Q: The target is a branched-chain amino acid ABC transporter substrate-binding protein from Bacilli: MAVIDLDQIDAIGVEDKKLKLLIIDYLDWEYEDMHLDVLQEKINNYLVYLEDKQYIKDYGDNFEKKIIDIHFQHGVSENGLKFLNVLSSQLNDTDIFINIHLPEE

The starting nanobody, numbered sequentially along its chain, is: QLQLVESGGGLVQAGGSMRLSCAASRNLFIGILGWHRQAPGKQRELVAKIARGTTDYADSVKGRFTISRDNTKNTVYLQMNSLKVEDTAVYYCAADINFFGEWYWGQGTQVTVSS

Backbone model:
């Protein structure tokens, strides 16, 4: 599963009191507008899953943090970083966090 | 693609109230959603916008209009109270989903306020 699978969570797991949700983003940035649109919709669906507490039935409700881990296979464009920075600031008063993982060199 | 569909427009007497709705074809939980309007012979202007944790209004509608959203229905609303003839316009639902100020637009709904 990956970022283009918009109605699915690519992976979900528990680490201590952290609920971790994975996005696998294998897209390059050649078609940036399409890439941002897909990424935005994927993240929106993850946020709805978290806000509607859909995770409770499978994982319970004993979490201090909910983390959306985004693994970018081809790095992140300048506009991609701007989008993620604004998004993160809108989540500052929540227990939801965006983490970015870049490929190892 | 994102689609926005407005409803709730029509004819209303001055001093009256009306509620506009905008249904989005997908989740816009984190996007900036808004209402713009265009009166005959005028430029399209922002009326109200809503993002996570903030709302903002044009000075001409402050205290009379309220923007809100229902995430379970992917719907944004504009409650318009104490309507005036100068509020007559086509009202457009809009979304800025990437925070770049590039709005996706609905087709618009006519609001006509009669004296």
């Amino acid at each position: 599963m990956a970022v283009i699978d918009l109605d699915q969570i690519d992976a979900i797991g528990v680490e201590d009191k952290k609920l971790k949700l994975l996005i696998i983003d294998y897209l390059d940035w050649e078609y940036e507008d399409m890439h941002l649109d897909v990424l935005q919709e994927k993240i929106n669906n993850y946020l709805v899953y978290l806000e509607d507490k859909q995770y409770i039935k499978d994982y319970g409700d004993n979490f201090e943090k909910k983390i959306i881990d985004i693994h970018f296979q081809h790095g992140v464009s300048e506009n991609g970083l701007k989008f993620l920075n604004v998004l993160s600031s809108q989540l500052n008063d929540t227990d939801i966090f965006i983490n970015i993982h870049l490929p190892e060199e | 693609q994102l689609q926005l569909v407005e409803s709730g427009g029509g004819l209303v007497q001055a001093g009256g109230s009306m509620r506009l709705s905008c249904a989005a074809s997908r989740n816009l939980f984190i996007g900036i959603l808004g209402w713009h309007r265009q009166a005959p012979g005028k430029q399209r202007e922002l009326v109200a916008k809503i993002a996570r944790g903030t709302t903002d209004y044009a000075d001409s509608v402050k205290g009379r209009f309220t923007i809100s959203r229902d995430n379970t229905k992917n719907t944004v609303y504009l409650q318009m109270n104490s309507l005036k003839v100068e509020d007559t316009a086509v009202y457009y639902c809009a979304a800025d989903i990437n925070f770049f100020g590039e709005w996706y637009w609905g087709q618009g709904t006519q609001v006509t306020v009669s004296s």

A: All structures and outcomes here are computed predictions, not measurements.

Q: What does the first round, Asn98 to Phe in the binder's CDR3, do?

A: It is predicted to bind far better and becomes the parent sequence. The starting nanobody has no reliable placement, whereas Phe98 rests against the target's Leu36, Asp37 and Gln40. A large ring probably anchors the loop on this helix as a small amide cannot.

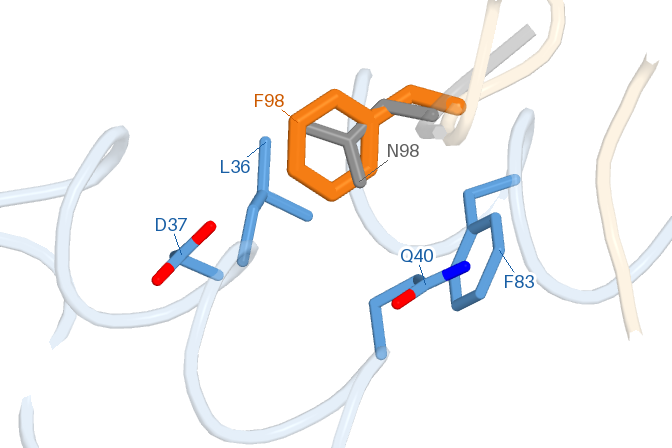
Asn98 to Phe, with the old side chain gray, the new one orange, and target Leu36, Asp37, Gln40 and Phe83 blue. Throughout, dashed lines are the polar contacts of just the one model drawn; the description keeps to bonds found in a majority of the models.

Q: And next door, Phe99 to Leu?

A: It scores below the parent sequence, so Phe99 stays. The ring covers target Phe83, Val86, Leu87 and Gln90, while leucine reaches only Val86 and Gln90. Binder Phe100 also loses target Leu36. Leucine seems too small for this largely hydrophobic patch.

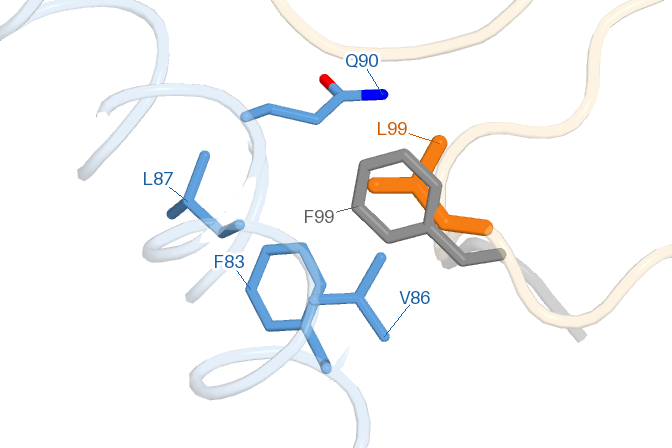
Phe99 to Leu beside target Phe83, Val86, Leu87 and Gln90.

Q: What about Phe29 to Trp in CDR1, Arg52 to His in CDR2, and Phe99 to Ile?

A: The modelled interface deteriorates sharply, and all are discarded. In the parent sequence, Phe29 lies against target Leu47 and Glu51, Arg52 grazes the target, and Phe99 fills its patch. The variant cannot be placed reliably, so the blame cannot be divided.

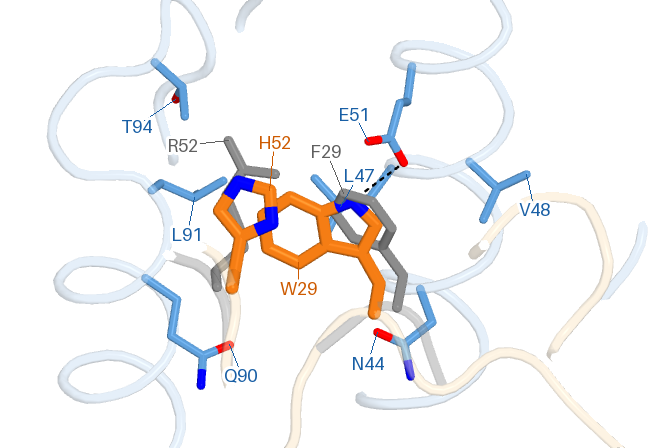
Phe29 to Trp and Arg52 to His near target Leu47, Glu51 and Gln90.

Q: How does Phe99 to Gln fare?

A: It is computed to be unfavorable and is dropped. Glutamine touches target Val86 and hydrogen bonds to Gln90, but gives up Phe83 and Leu87. Binder Phe98 picks up target Phe83, while Phe100 loses Leu36. A polar bond apparently cannot repay the lost hydrophobic packing.

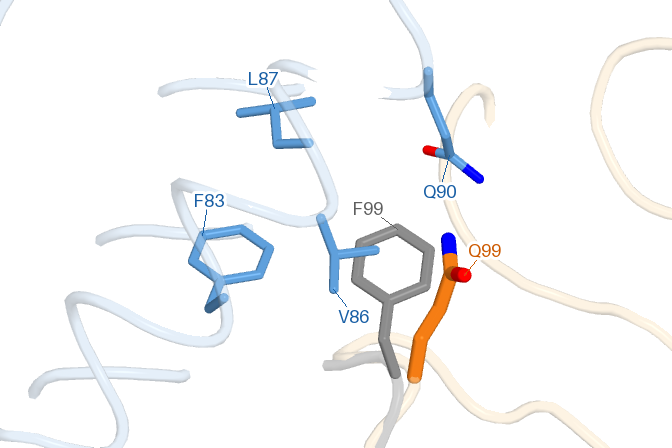
Phe99 to Gln beside target Phe83, Val86, Leu87 and Gln90.

Q: And Phe100 to Leu, further along CDR3?

A: It scores about level, and Phe100 remains. Leucine keeps target Asn79 and Lys82 but loses Leu36 and Phe83, and binder Glu102 approaches the like-charged target Asp33. This position seems to depend less on a ring than position 99 does.

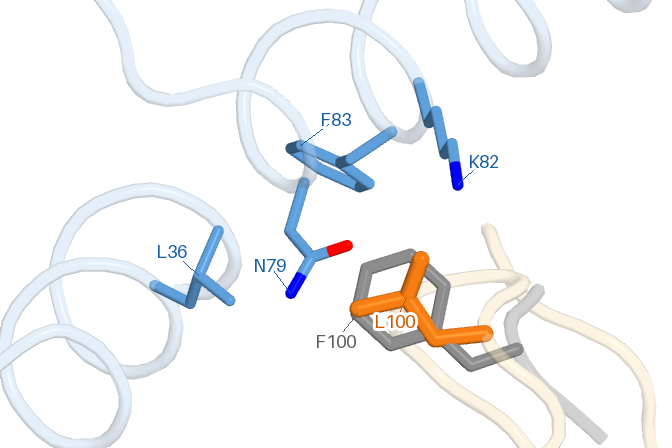
Phe100 to Leu with target Leu36, Asn79, Lys82 and Phe83.

Q: What comes of Phe29 to Tyr with Arg52 to Gln?

A: Predicted binding is essentially unchanged, and neither is kept. Tyrosine preserves the backbone hydrogen bond to target Asn44 and adds Val48 to its packing. Gln52, like the arginine, only skims the target, and binder Phe100 loses target Lys82.

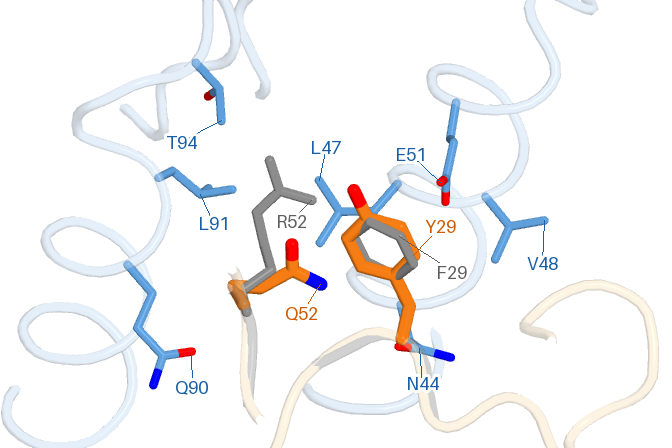
Phe29 to Tyr and Arg52 to Gln near target Asn44, Val48, Glu51 and Gln90.

Q: The next round combines Arg26 to Thr, Phe29 to Thr and Ala51 to Ile. What happens?

A: It scores far below the parent sequence, which stands. No dependable pose emerges. The replacements remove Arg26, which forms salt bridges from CDR1 to target Asp37 and Glu41, and the Phe29 ring, while adding bulk near target Gln90. Any of these could matter.

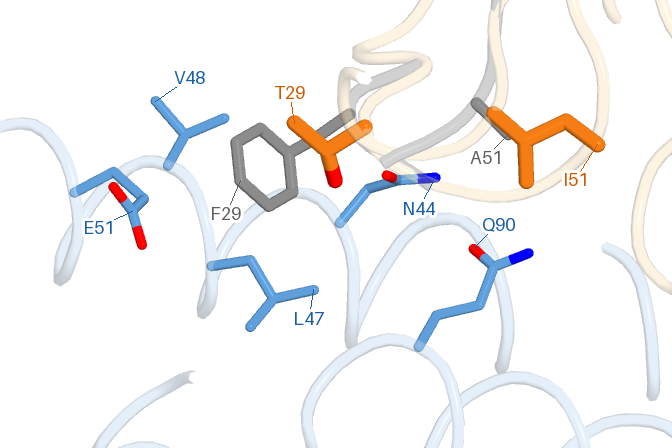
Phe29 to Thr and Ala51 to Ile, laid onto the parent's pose, with target Leu47, Glu51 and Gln90.

Q: What about Leu28 to Asn alone, in CDR1?

A: It is predicted to bind worse and is set aside. Leucine only brushes target Asn44, whereas asparagine hydrogen bonds to Glu41, and binder Ile30 and Arg52 gain contacts too. However, binder Arg26 loses its hydrogen bond to target Gln40 and its packing against Glu41, and binder Asn27 loses its backbone bond to Asn44. Disturbing these neighbors may outweigh the gains.

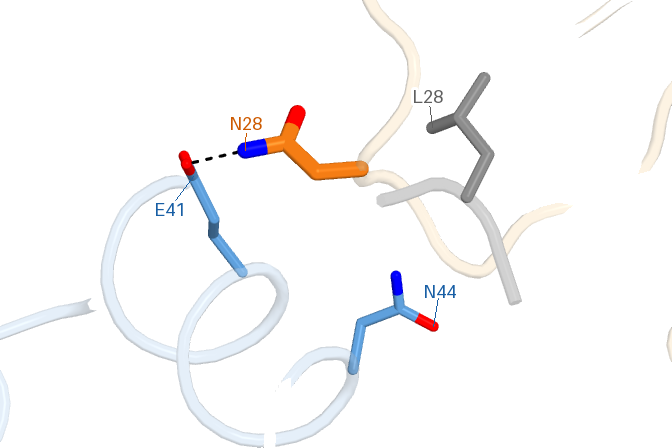
Leu28 to Asn beside target Glu41 and Asn44.

Q: And Phe29 to Tyr, Ile97 to Leu and Phe98 to Tyr?

A: The result is computed to be neutral, leaving the parent sequence in place. Tyr98 keeps the ring's packing and adds a hydrogen bond to the backbone of target Asp37, but Leu97 loses isoleucine's backbone bond to target Gln40. Tyr29 trades target Leu47 for Val48. Gains and losses may cancel.

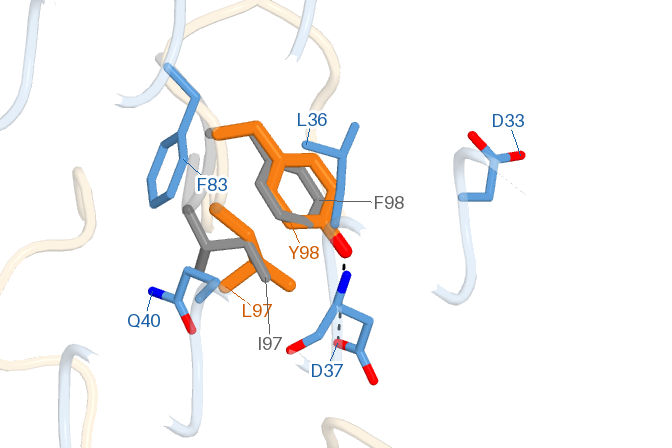
Phe98 to Tyr and Ile97 to Leu with target Leu36, Asp37 and Gln40.

Q: How about Phe29 to Tyr with Gly53 to Arg, in CDR2?

A: The modelled interface improves, and both enter the parent sequence. Glycine has no stable contact, while Arg53 lies along target Gln90 and Asp93 and hydrogen bonds to the Ser89 backbone. Tyr29 adds target Val48 and a hydrogen bond to Glu51. Earlier combinations containing Tyr29 are neutral, which points toward the arginine's reach, but neither replacement is tested alone.

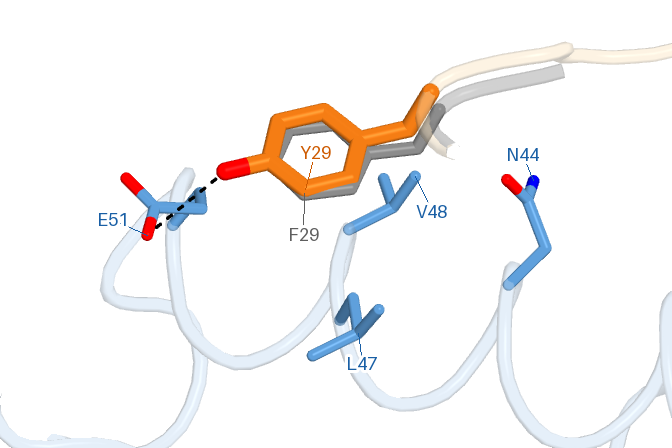
Phe29 to Tyr beside target Asn44, Leu47, Val48 and Glu51.

Q: What does Phe100 to Asp do?

A: It scores below the new parent sequence and is dropped. Aspartate holds none of the ring's contacts with target Leu36, Asn79, Lys82 and Phe83, and binder Ile30 lets go of target Gln40. Since leucine is tolerated here, the position probably needs hydrophobic bulk.

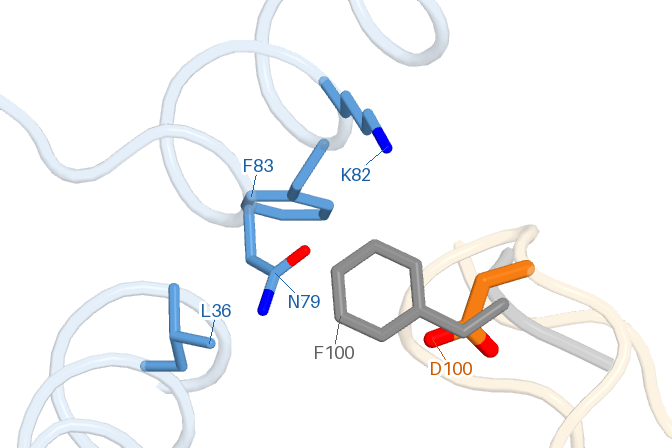
Phe100 to Asp with target Leu36, Asn79, Lys82 and Phe83.

Q: And Arg26 to Tyr, Tyr29 to Asn and Arg52 to His?

A: This variant is predicted to bind far worse and is discarded. It has no trustworthy placement. In the parent sequence, Arg26 pairs with target Asp37 and Glu41, and Arg52 now pairs with target Asp93. Removing both charges and the Tyr29 ring plausibly leaves too little to hold this acidic surface.

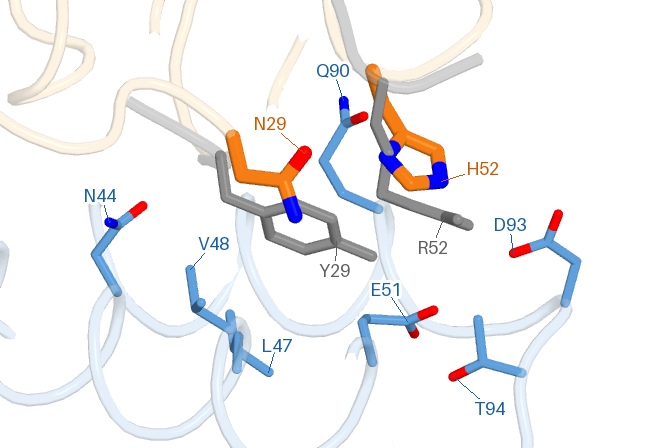
Tyr29 to Asn and Arg52 to His, laid onto the parent's pose, with target Glu51, Gln90 and Asp93.

Q: What about Tyr29 to Ile, Ala51 to Val and Phe99 to Met?

A: The set is computed to be unfavorable and is not kept. Ile29 retains tyrosine's packing but not its hydrogen bond to target Glu51. Met99 misses target Leu87, and binder Phe100 loses Leu36. Val51 settles against target Gln90, which alanine hardly reaches, so the losses elsewhere could mask a benefit.

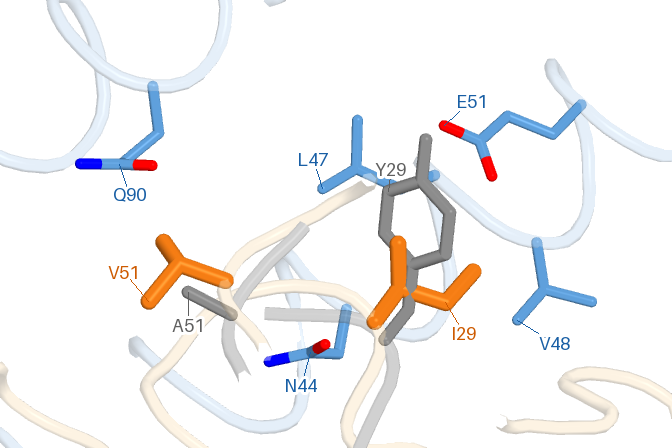
Tyr29 to Ile and Ala51 to Val near target Leu47, Val48, Glu51 and Gln90.

Q: How do Leu28 to Thr and Ile30 to Ala fare in CDR1?

A: The modelled interface deteriorates, and the parent sequence stands. Thr28, like leucine, only grazes target Asn44. Ala30 gives up isoleucine's packing against target Gln40, Asn44, Leu47, Phe83 and Leu87, a likely cost. Binder Asn27 gains hydrogen bonds to target Asn44 and Asn45, but binder positions 29, 30 and 97 lose backbone bonds.

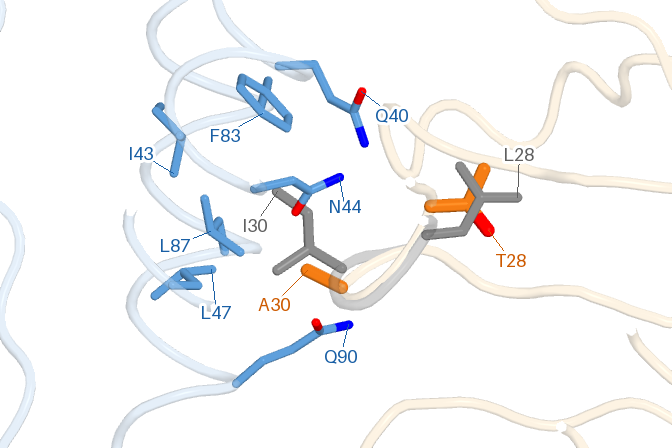
Ile30 to Ala and Leu28 to Thr with target Gln40, Asn44, Leu47, Phe83 and Leu87.

Q: And Tyr29 to Ser, Arg53 to Thr and Ile97 to His?

A: They score far below the parent sequence and are dropped. The changes remove the ring lying on target Leu47 and Val48 and the arginine reaching target Ser89, and alter a residue bonded to target Gln40. Without a credible pose, the contacts cannot show which matters most.

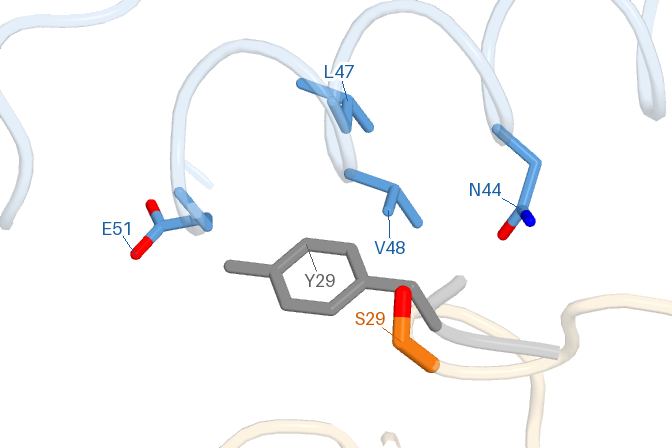
Tyr29 to Ser, laid onto the parent's pose, with target Asn44, Leu47, Val48 and Glu51.

Q: What comes of Tyr29 to His with Phe100 to Pro?

A: The pair is computed to be strongly unfavorable, and neither stays. The binder's placement becomes uncertain. Well-packed rings in CDR1 and CDR3 are replaced at once, and proline may also distort its loop.

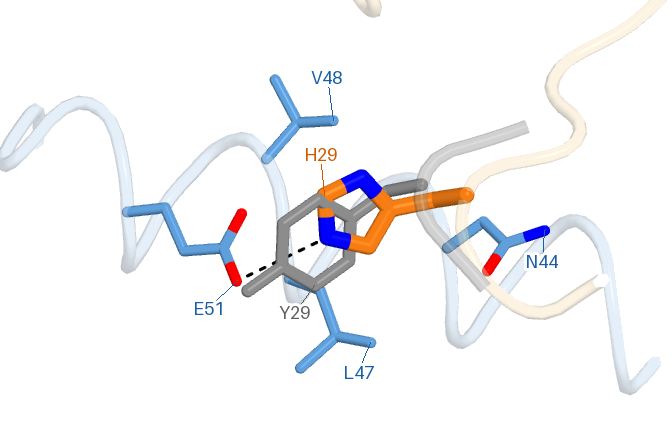
Tyr29 to His beside target Asn44, Leu47, Val48 and Glu51.

Q: What about Leu28 to Thr, Ile30 to Ala and Ala51 to Val?

A: This variant is predicted to bind far better, and all are carried forward. Val51 presses against target Gln90. Ala30 sheds isoleucine's packing, but its backbone now bonds to target Gln90 as well as Asn44. Thr28 remains marginal, while binder Asn27 gains contacts with target Glu41, Asn44 and Asn45. Binder Arg26, Tyr29 and Arg52 lose bonds to target Gln40, Asn44 and Asp93, respectively.

The same CDR1 pair is unfavorable without Val51, so valine makes the difference in this setting. Perhaps a smaller residue 30 and a larger residue 51 together let the loops settle differently.

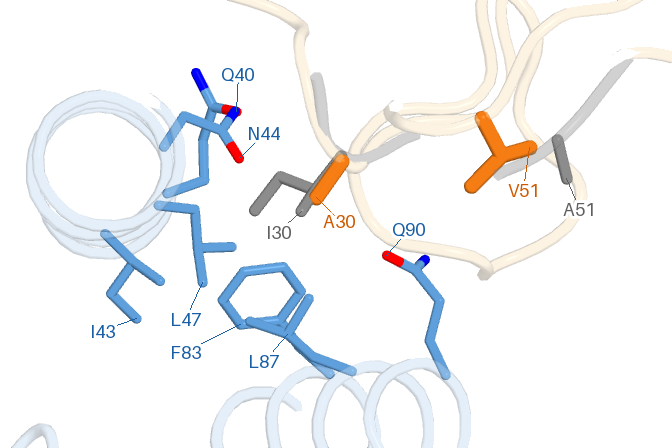
Ile30 to Ala and Ala51 to Val with target Asn44, Leu47, Leu87 and Gln90.

Q: Which design is best overall?

A: That one, which scores far above the start and has a confidently modelled interface. It carries Leu28 to Thr, Phe29 to Tyr, Ile30 to Ala, Ala51 to Val, Gly53 to Arg and Asn98 to Phe.

Its sequence is: QLQLVESGGGLVQAGGSMRLSCAASRNTYAGILGWHRQAPGKQRELVAKIVRRTTDYADSVKGRFTISRDNTKNTVYLQMNSLKVEDTAVYYCAADIFFFGEWYWGQGTQVTVSS

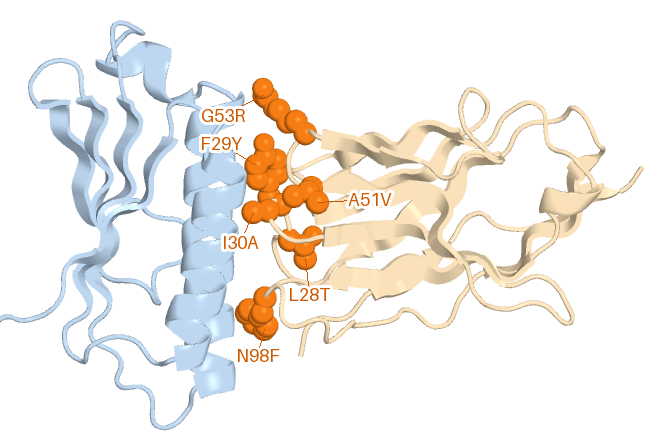
The final complex, with the target pale blue, the binder pale orange, and side chains that differ from the start as orange spheres.

Q: So what does this target want from a binder?

A: The predictions favor a hydrophobic CDR3 against the target's helices: an aromatic ring at binder position 98 over target Leu36 and Gln40, phenylalanine at 99 over Phe83, Val86 and Leu87, and phenylalanine or leucine at 100.

Around that core, they favor positive charge facing the target's acids. In the best design, binder Arg26 pairs with target Asp37 and Glu41, Arg52 with target Glu51, and Arg53 with target Asp52. Binder Tyr29 covers target Leu47 and Val48 while bonding to Glu51, and binder Asn27 supplies hydrogen bonds along the same helix. Thr28 and Ala30 are favored when Val51 accompanies them.

The predictions argue against giving up the ring at binder position 99, or placing aspartate at 100 or asparagine at 28. Combinations putting a smaller polar residue at 29 also fare poorly, though that change is never isolated. Extra hydrogen bonds appear to be a poor trade when they cost existing packing.